Substitutions in an antibody Fv against a DUF3515 family protein

The target was a DUF3515 family protein from Dermacoccus, possibly a single domain of it: MGRRGLDSLWVMSARVALTLAGAATLALTACGDSPVAAKPAAQASSSECAAVAKSWPKTVAGLDSYPNSADSTTVHAWGKNADDALIARCGVTSPGPTSDACFSANDVDWVQIPVSGGTRYVTYGREPAIEVLVPSSANLDGTLLAAFAPAAKKIAQGPHRCS

The starting Fv had heavy (HC) and light (LC) variable domains, each numbered sequentially: VH: DVKLVESGGGLVKLGGSLKLSCAASGFVFENFDLSWVRQTPEKRLELVAVIRVIYDTTYYPDTVKGRFTISRDNAQNTLYLQMSSLKSEDTALYYCARIGPGVFDALDYWGQGTTLTVSS VL: DVVMTQTPLSLPVSLGDQASISCRSSQSLPDDGGIGNFHWYLQKPGQSPKLLIYKASTRASGVPDRFSGSGSGTDFTLKISRVEAEDLGVYFCSQDNSDNTTFGGGTKLEIK

Predicted complex (target, then binder):
């Protein structure tokens, strides 16, 4: 359960403060909130994910946007700290038939996949898919997925639905 | 069937480096926390490293912290252990092990192991 | 670190006997009913360890019901009601509370 090994916190030296005006971009990414670790998905460069990236919700479950390390607009995070942040990625492979729970939120179908330390939610019947990773420590459930419907609907629904 | 196959062990001199691999199949690799556990010549079991699904965060006991690095390649279903600054007490049989899902954090599947021998 | 102490170190038995193996932790482990971080493994001769019992008392898939686990807090017990030849090997307890897995030193179950 512990997260002591997550050393994403940047510590500014006292001397960096003297030149912050010219290096503000580097210093801000180093000095502010520690970004949550993330990587773009395999299909992140698709035209579908470019459209999704413009439609991420402003807030999710009352949480504001949070910085992440992916350097891609197709990855977005929400939270108050790096240990509890939700991460959404566009460009994962849509799930095939599965025994995992399948449900709808605002007319978007999702598969709920239990994983170590949390839950992955992946859009079903849309390719590429959107993944939302929710750590157990965030203490949130799948009702948060309603906020992702505008983003998910940028990707066309295929013939497969939850039923 | 879940299968974990370690490789890359061998004989290494004090202070040397070696990288172990673990090929996984039979489960959705990216959904599970994974670990390396070693068995010493005295037959004691010791956790070496953990890599978690959530954010790829890692854990190391103090005995190896700073010398060993666990990593995973989800596209290739492969877990790695990069070892450096090797000591005689690192001589052991190294197992790749899967951490059971959810709140059941038992090591539910183990590989056959690969042997590291550190010589002077 | 949480130190796990197993007794006995060696347990000679005749086939058909009951066997009992104890494991004591240096710190109390959580006892909240559904969350267990105490487990038992069996390492048969020439094999890697295999999960035997998880969450102190739940048998892993395929484990015969002659194996039972119990305990809470600092004291845990594994019992085998009728030892069979396939049960021989080294039994390890473990805990994974405090973000670090630690193992007992092992108990060798062997024929007398």
């Amino acid at each position: 359960m512990g997260r002591r090994g997550l050393d994403s916190l940047w510590v500014m030296s006292a001397r960096v403060a003297l030149t912050l005006a010219g290096a503000a971009t580097l210093a801000l990414t180093a000095c502010g909130d520690s970004p949550v670790a993330a990587k773009p998905a395999a299909q992140a460069s698709s035209s579908e994910c470019a459209a999704v990236a413009k439609s991420w919700p402003k807030t999710v479950a009352g949480l504001d946007s949070y910085p992440n390390s992916a350097d891609s607009t197709t990855v977005h995070a929400w939270g108050k700290n790096a240990d509890d942040a939700l991460i959404a990625r566009c460009g994962v492979t849509s799930p095939g038939p599965t025994s995992d729970a399948c449900f709808s939120a605002n007319d978007v179908d999702w598969v709920q996949i239990p994983v170590s330390g949390g839950t992955r939610y992946v859009t079903y019947g849309r390719e590429p898919a959107i993944e939302v990773l929710v750590p157990s420590s965030a203490n949130l459930d799948g009702t948060l997925l309603a906020a992702f419907a505008p983003a998910a609907k940028k990707i066309a629904q295929g013939p497969h639905r939850c039923s | 069937d879940v299968k974990l196959v370690e490789s890359g062990g061998g004989l290494v001199k004090l202070g040397g480096s070696l990288k172990l691999s673990c090929a996984a199949s039979g489960f959705v690799f990216e959904n599970f926390d994974l670990s390396w556990v070693r068995q010493t010549p005295e037959k004691r079991l010791e956790l070496v490293a953990v890599i978690r699904v959530i954010y790829d965060t890692t854990y190391y006991p103090d005995t190896v912290k700073g010398r060993f690095t666990i990593s995973r390649d989800n596209a290739q279903n492969t877990l790695y252990l990069q070892m450096s600054s090797l000591k005689s007490e690192d001589t052991a049989l190294y197992y790749c092990a899967r951490i059971g899902p959810g709140v059941f954090d038992a090591l539910d599947y183990w590989g056959q192991g690969t042997t590291l021998t550190v010589s002077s | 670190d949480v130190v796990m102490t197993q007794t006995p170190l060696s347990l000679p038995v005749s086939l058909g006997d009951q066997a009992s193996i104890s494991c004591r932790s240096s710190q109390s482990l959580p006892d909240d009913g559904g969350i267990g971080n105490f487990h038992w493994y069996l390492q048969k001769p020439g094999q890697s360890p295999k999960l035997l019992i998880y969450k102190a008392s739940t048998r892993a898939s395929g484990v015969p019901d002659r194996f039972s686990g119990s305990g809470s807090g600092t004291d845990f017990t594994l019992k085998i009601s009728r030892v069979e030849a396939e049960d021989l090997g080294v039994y390890f307890c473990s805990q994974d509370n405090s973000d670090n897995t630690t193992f007992g030193g092992g108990t060798k179950l062997e024929i007398k």

All structures and outcomes were computed, so every verdict rested on a score for the predicted interface and none on measurement.

Step 1. HC D33N and HC Y55S together were expected to reduce affinity greatly relative to the parent, the best design so far. In CDR-H1, D33 had rested against target S116 and hydrogen-bonded to it through its own backbone. In CDR-H2, Y55 had contacted target V36 and I87 and hydrogen-bonded to the backbone of A85. The variant could not be placed reliably on the target. Serine lacks tyrosine's ring and reach, a plausible cause, but the two substitutions could not be judged separately.

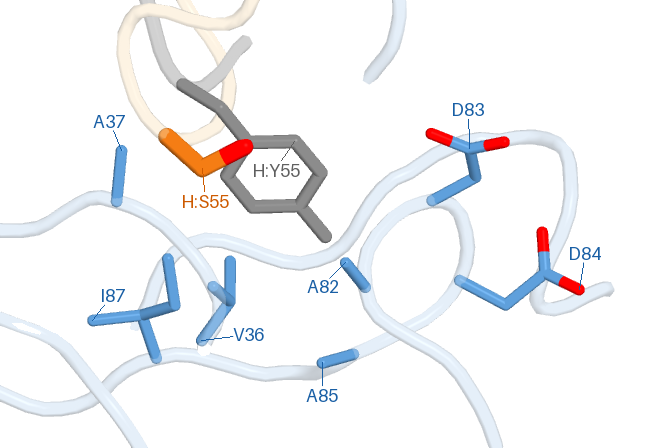
HC Y55S beside target V36, A85 and I87, with the old side chain in gray, the new one in orange and target residues in blue. Each close-up shows one of several predicted models, with close polar atoms joined by dashes; the text goes by what most predictions agree on, which may be fewer bonds.

Step 2. HC R52G was far inferior by the score. This CDR-H2 arginine had lain near target R3, and separating two positive charges might have seemed helpful, yet no dependable binding mode emerged. The contacts did not explain the loss, although glycine may have loosened the loop that presented HC V53, I54 and Y55.

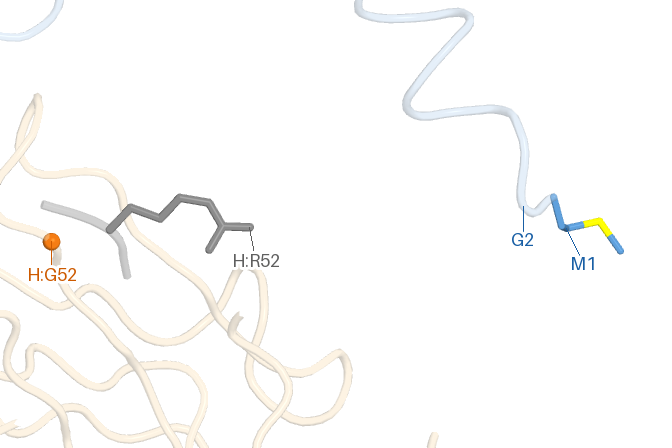
HC R52G with target M1 and G2.

Step 3. A large reduction in affinity was expected from HC G100V. The glycine, in CDR-H3, had only grazed target S116, and the variant's position on the target was uncertain. Glycine permits backbone angles that branched valine resists, so the substitution may have disturbed the shape of the loop.

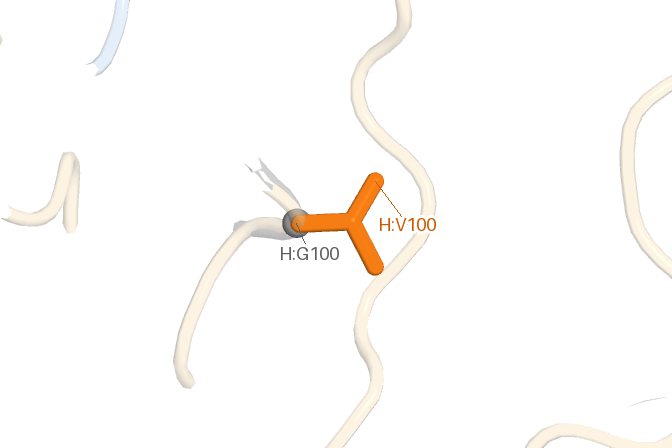
HC G100V overlaid on the parent's pose, with no target residue close enough to be drawn.

Step 4. By the score, HC D56W was inferior to the parent. The CDR-H2 aspartate had formed a salt bridge with target K39, and the tryptophan variant yielded no trustworthy complex. The large indole ring may have been hard to accommodate, though this step alone could not distinguish added bulk from lost charge.

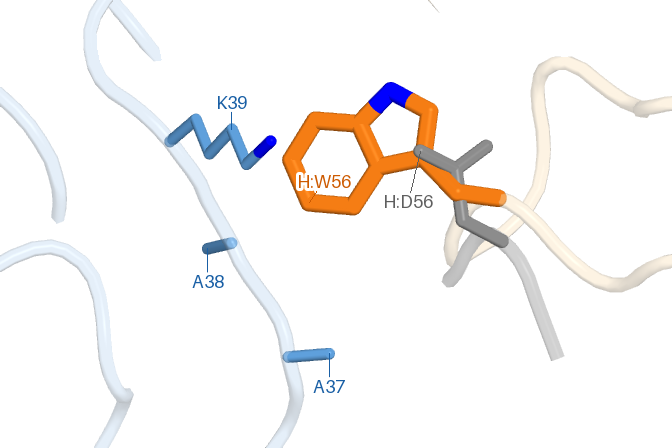
HC D56W beside target A37, A38 and K39.

Step 5. HC Y55V was expected to reduce affinity sharply. Tyrosine had combined nonpolar contact with target V36 and I87 and a hydrogen bond to the A85 backbone, whereas the valine variant had no well-defined pose. Valine is hydrophobic but short and without a hydroxyl, so it probably could not fill both roles.

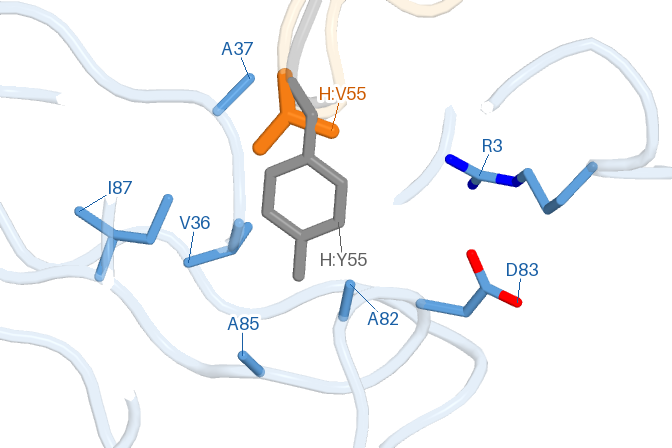
HC Y55V overlaid on the parent's pose, near target V36, A85 and I87.

Step 6. The pair HC I54D and HC Y55I proved far inferior by the score. I54 had lain against target G117, L133 and P135, next to the Y55 contacts with V36, A85 and I87. The model could not settle on a complex for the variant. A charge facing a nonpolar patch and the loss of the tyrosine were both likely liabilities, but their shares were unknown.

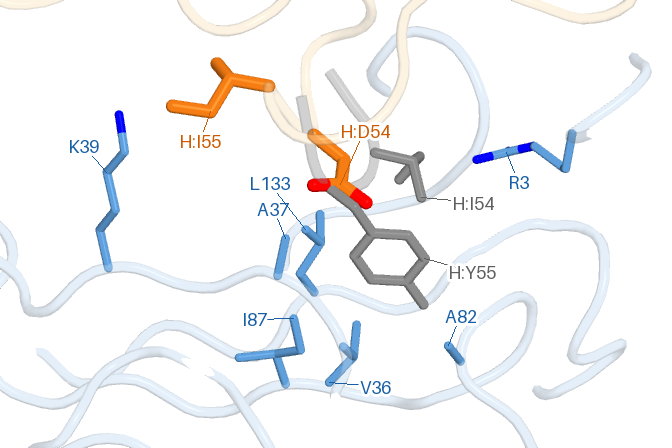
HC I54D and Y55I overlaid on the parent's pose, near target V36, I87 and L133.

Step 7. HC P101L was expected to enhance affinity. The CDR-H3 proline had made only marginal contact with target S116, while leucine settled against both V115 and S116. Its longer nonpolar side chain probably covered more of the hydrophobic valine, which HC N31 and V53 had also contacted in the starting design. This variant became the parent.

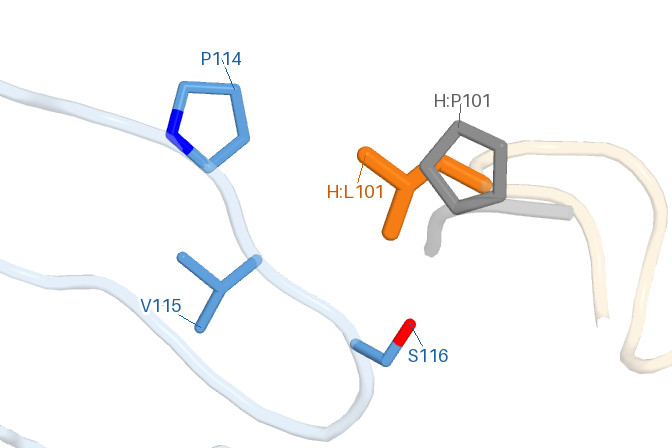
HC P101L with target P114, V115 and S116.

Step 8. HC T57D scored as far inferior to the new parent. The threonine, in CDR-H2, had made no persistent contact with the target, yet the aspartate variant could not be positioned with confidence. The contacts offered no explanation. A second negative charge directly beside HC D56 may have unsettled the loop.

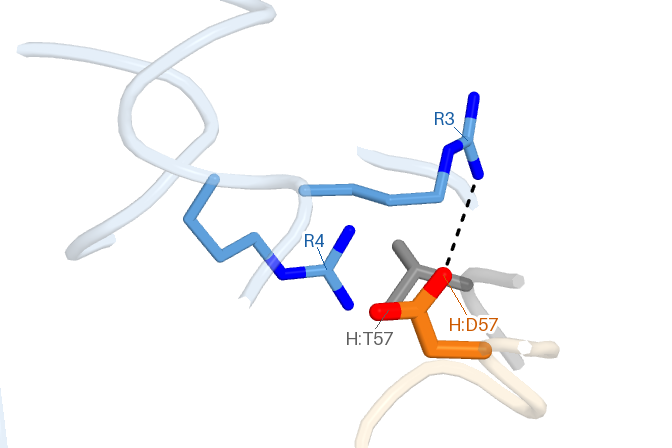
HC T57D with target R3 and R4.

Step 9. HC D56G was expected to leave affinity essentially unchanged. The salt bridge to target K39 disappeared, glycine made no lasting contact in its place, and the binder shifted on the target. The bridge therefore seemed dispensable, which suggested that bulk had mattered more than lost charge in step 4. The parent, with D56, was retained.

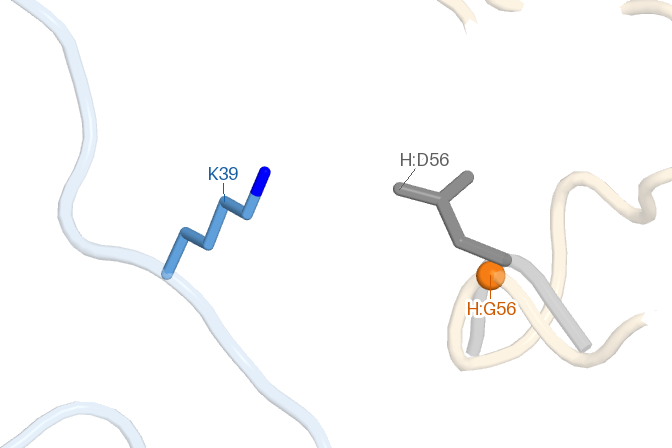
HC D56G with target K39.

Step 10. HC V28T and HC F32H, both in CDR-H1, were together superior by the score. Position 28 had no stable target contact before or after, and histidine only brushed target S116, as phenylalanine had. The differences appeared in CDR-H3, where the backbones of HC I99 and G100 gained hydrogen bonds to S116, and HC L101 exchanged its contact with S116 for one with target P114. The more polar pair may have acted indirectly by reseating that loop, though neither substitution could be credited alone. Both were carried forward.

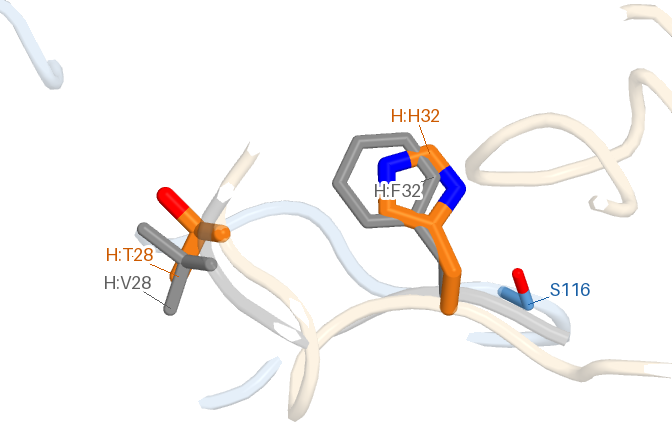
HC V28T and F32H with target S116.

Step 11. For HC Y55L, affinity was expected to fall steeply. In this parent, tyrosine had contacted target V36, D83 and I87 and hydrogen-bonded to the A85 backbone. With leucine the pose shifted, and the residue lay against A38, I87, R89 and L133, without that hydrogen bond. As with valine, hydrophobicity alone was apparently insufficient, which pointed to a need for the aromatic ring, its hydroxyl or both.

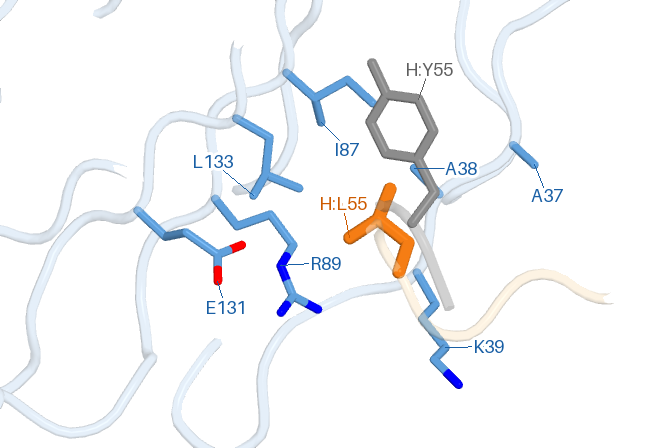
HC Y55L near target A38, I87, R89 and L133, with the parent binder overlaid on the new pose.

Step 12. The score placed HC V53R far below the parent. The CDR-H2 valine had nestled against target V115, and no reliable complex was obtained with arginine. A long, charged side chain was probably a poor replacement in a compact contact between two nonpolar residues.

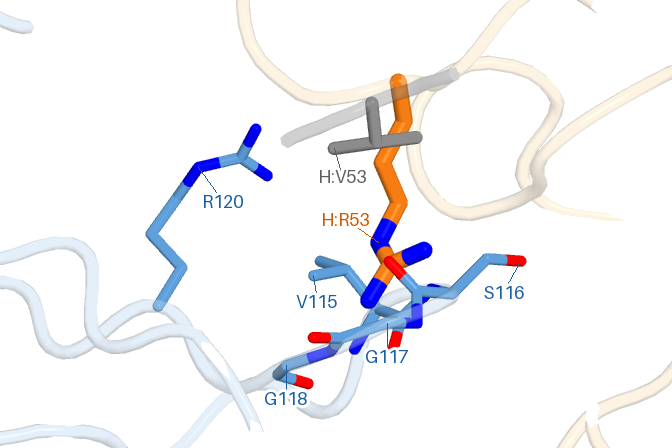
HC V53R overlaid on the parent's pose, near target V115, S116 and R120.

Step 13. HC V103S was expected to enhance affinity. At this CDR-H3 position, valine and serine alike made only glancing contact with target S136, so the contacts did not account for the gain. A small polar residue may have been better suited to the edge of the interface. The substitution was kept in the parent.

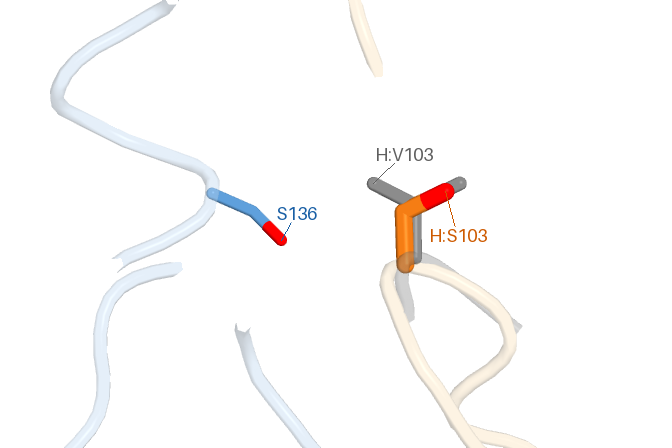
HC V103S with target S136.

Step 14. HC I54N was far inferior by the score. Isoleucine had covered target G117, L133 and P135, whereas the asparagine variant's placement was doubtful. Asparagine is similar in size but polar, and that patch offered few side-chain partners for its amide. The result suggested a need for nonpolar character here, consistent with the aspartate-containing pair in step 6.

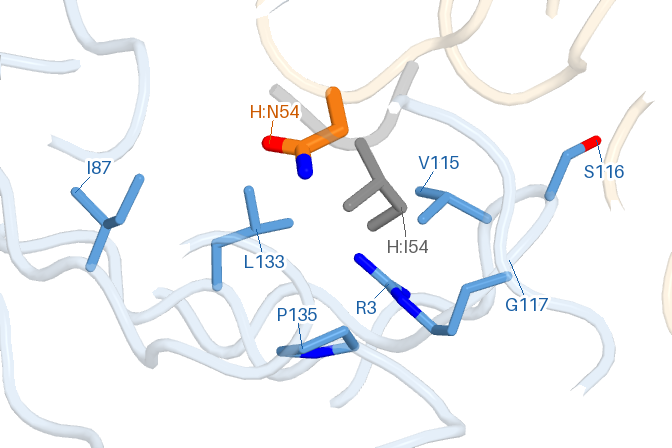
HC I54N overlaid on the parent's pose, near target G117, L133 and P135.

The best design overall came from step 13 and carried HC V28T, F32H, P101L and V103S, with the LC unchanged. It was far superior to the start by the score, and its interface was predicted with confidence.

Its sequence was: VH: DVKLVESGGGLVKLGGSLKLSCAASGFTFENHDLSWVRQTPEKRLELVAVIRVIYDTTYYPDTVKGRFTISRDNAQNTLYLQMSSLKSEDTALYYCARIGLGSFDALDYWGQGTTLTVSS VL: DVVMTQTPLSLPVSLGDQASISCRSSQSLPDDGGIGNFHWYLQKPGQSPKLLIYKASTRASGVPDRFSGSGSGTDFTLKISRVEAEDLGVYFCSQDNSDNTTFGGGTKLEIK

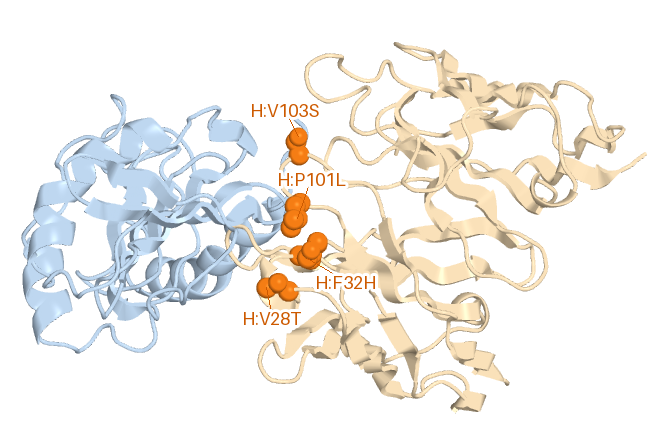
The final complex, with the target in pale blue, the binder in pale orange and side chains that differ from the start as orange spheres.

The predictions favored a binder that gripped target P114 to G117 with both backbone hydrogen bonds and nonpolar side chains. The backbones of HC N31, D33, I99 and G100 bonded to S116, and that of HC G102 paired with the backbone of V115 and G117. Around this network, HC N31 and a compact hydrophobic residue, HC V53, lay against V115, while leucine at HC 101 covered P114 and V115. The adjoining target surface called for a nonpolar residue at HC 54, against G117, L133 and P135, and for tyrosine at HC 55, against V36, D83 and I87 and bonded to the A85 backbone. Away from these anchors, the predictions favored serine at HC 103 and threonine and histidine, as a pair, at HC 28 and 32.

Salt bridges appeared less important, since neither HC E30 with target R120 nor HC D56 with target K39 featured in the final interface. The predictions argued against polar or charged residues at HC 53 and 54, aliphatic replacements for HC Y55, and great bulk at HC 56. They also favored keeping HC R52, T57 and G100, whose replacement was expected to reduce affinity greatly even though none had shown a substantial favorable contact when it was changed.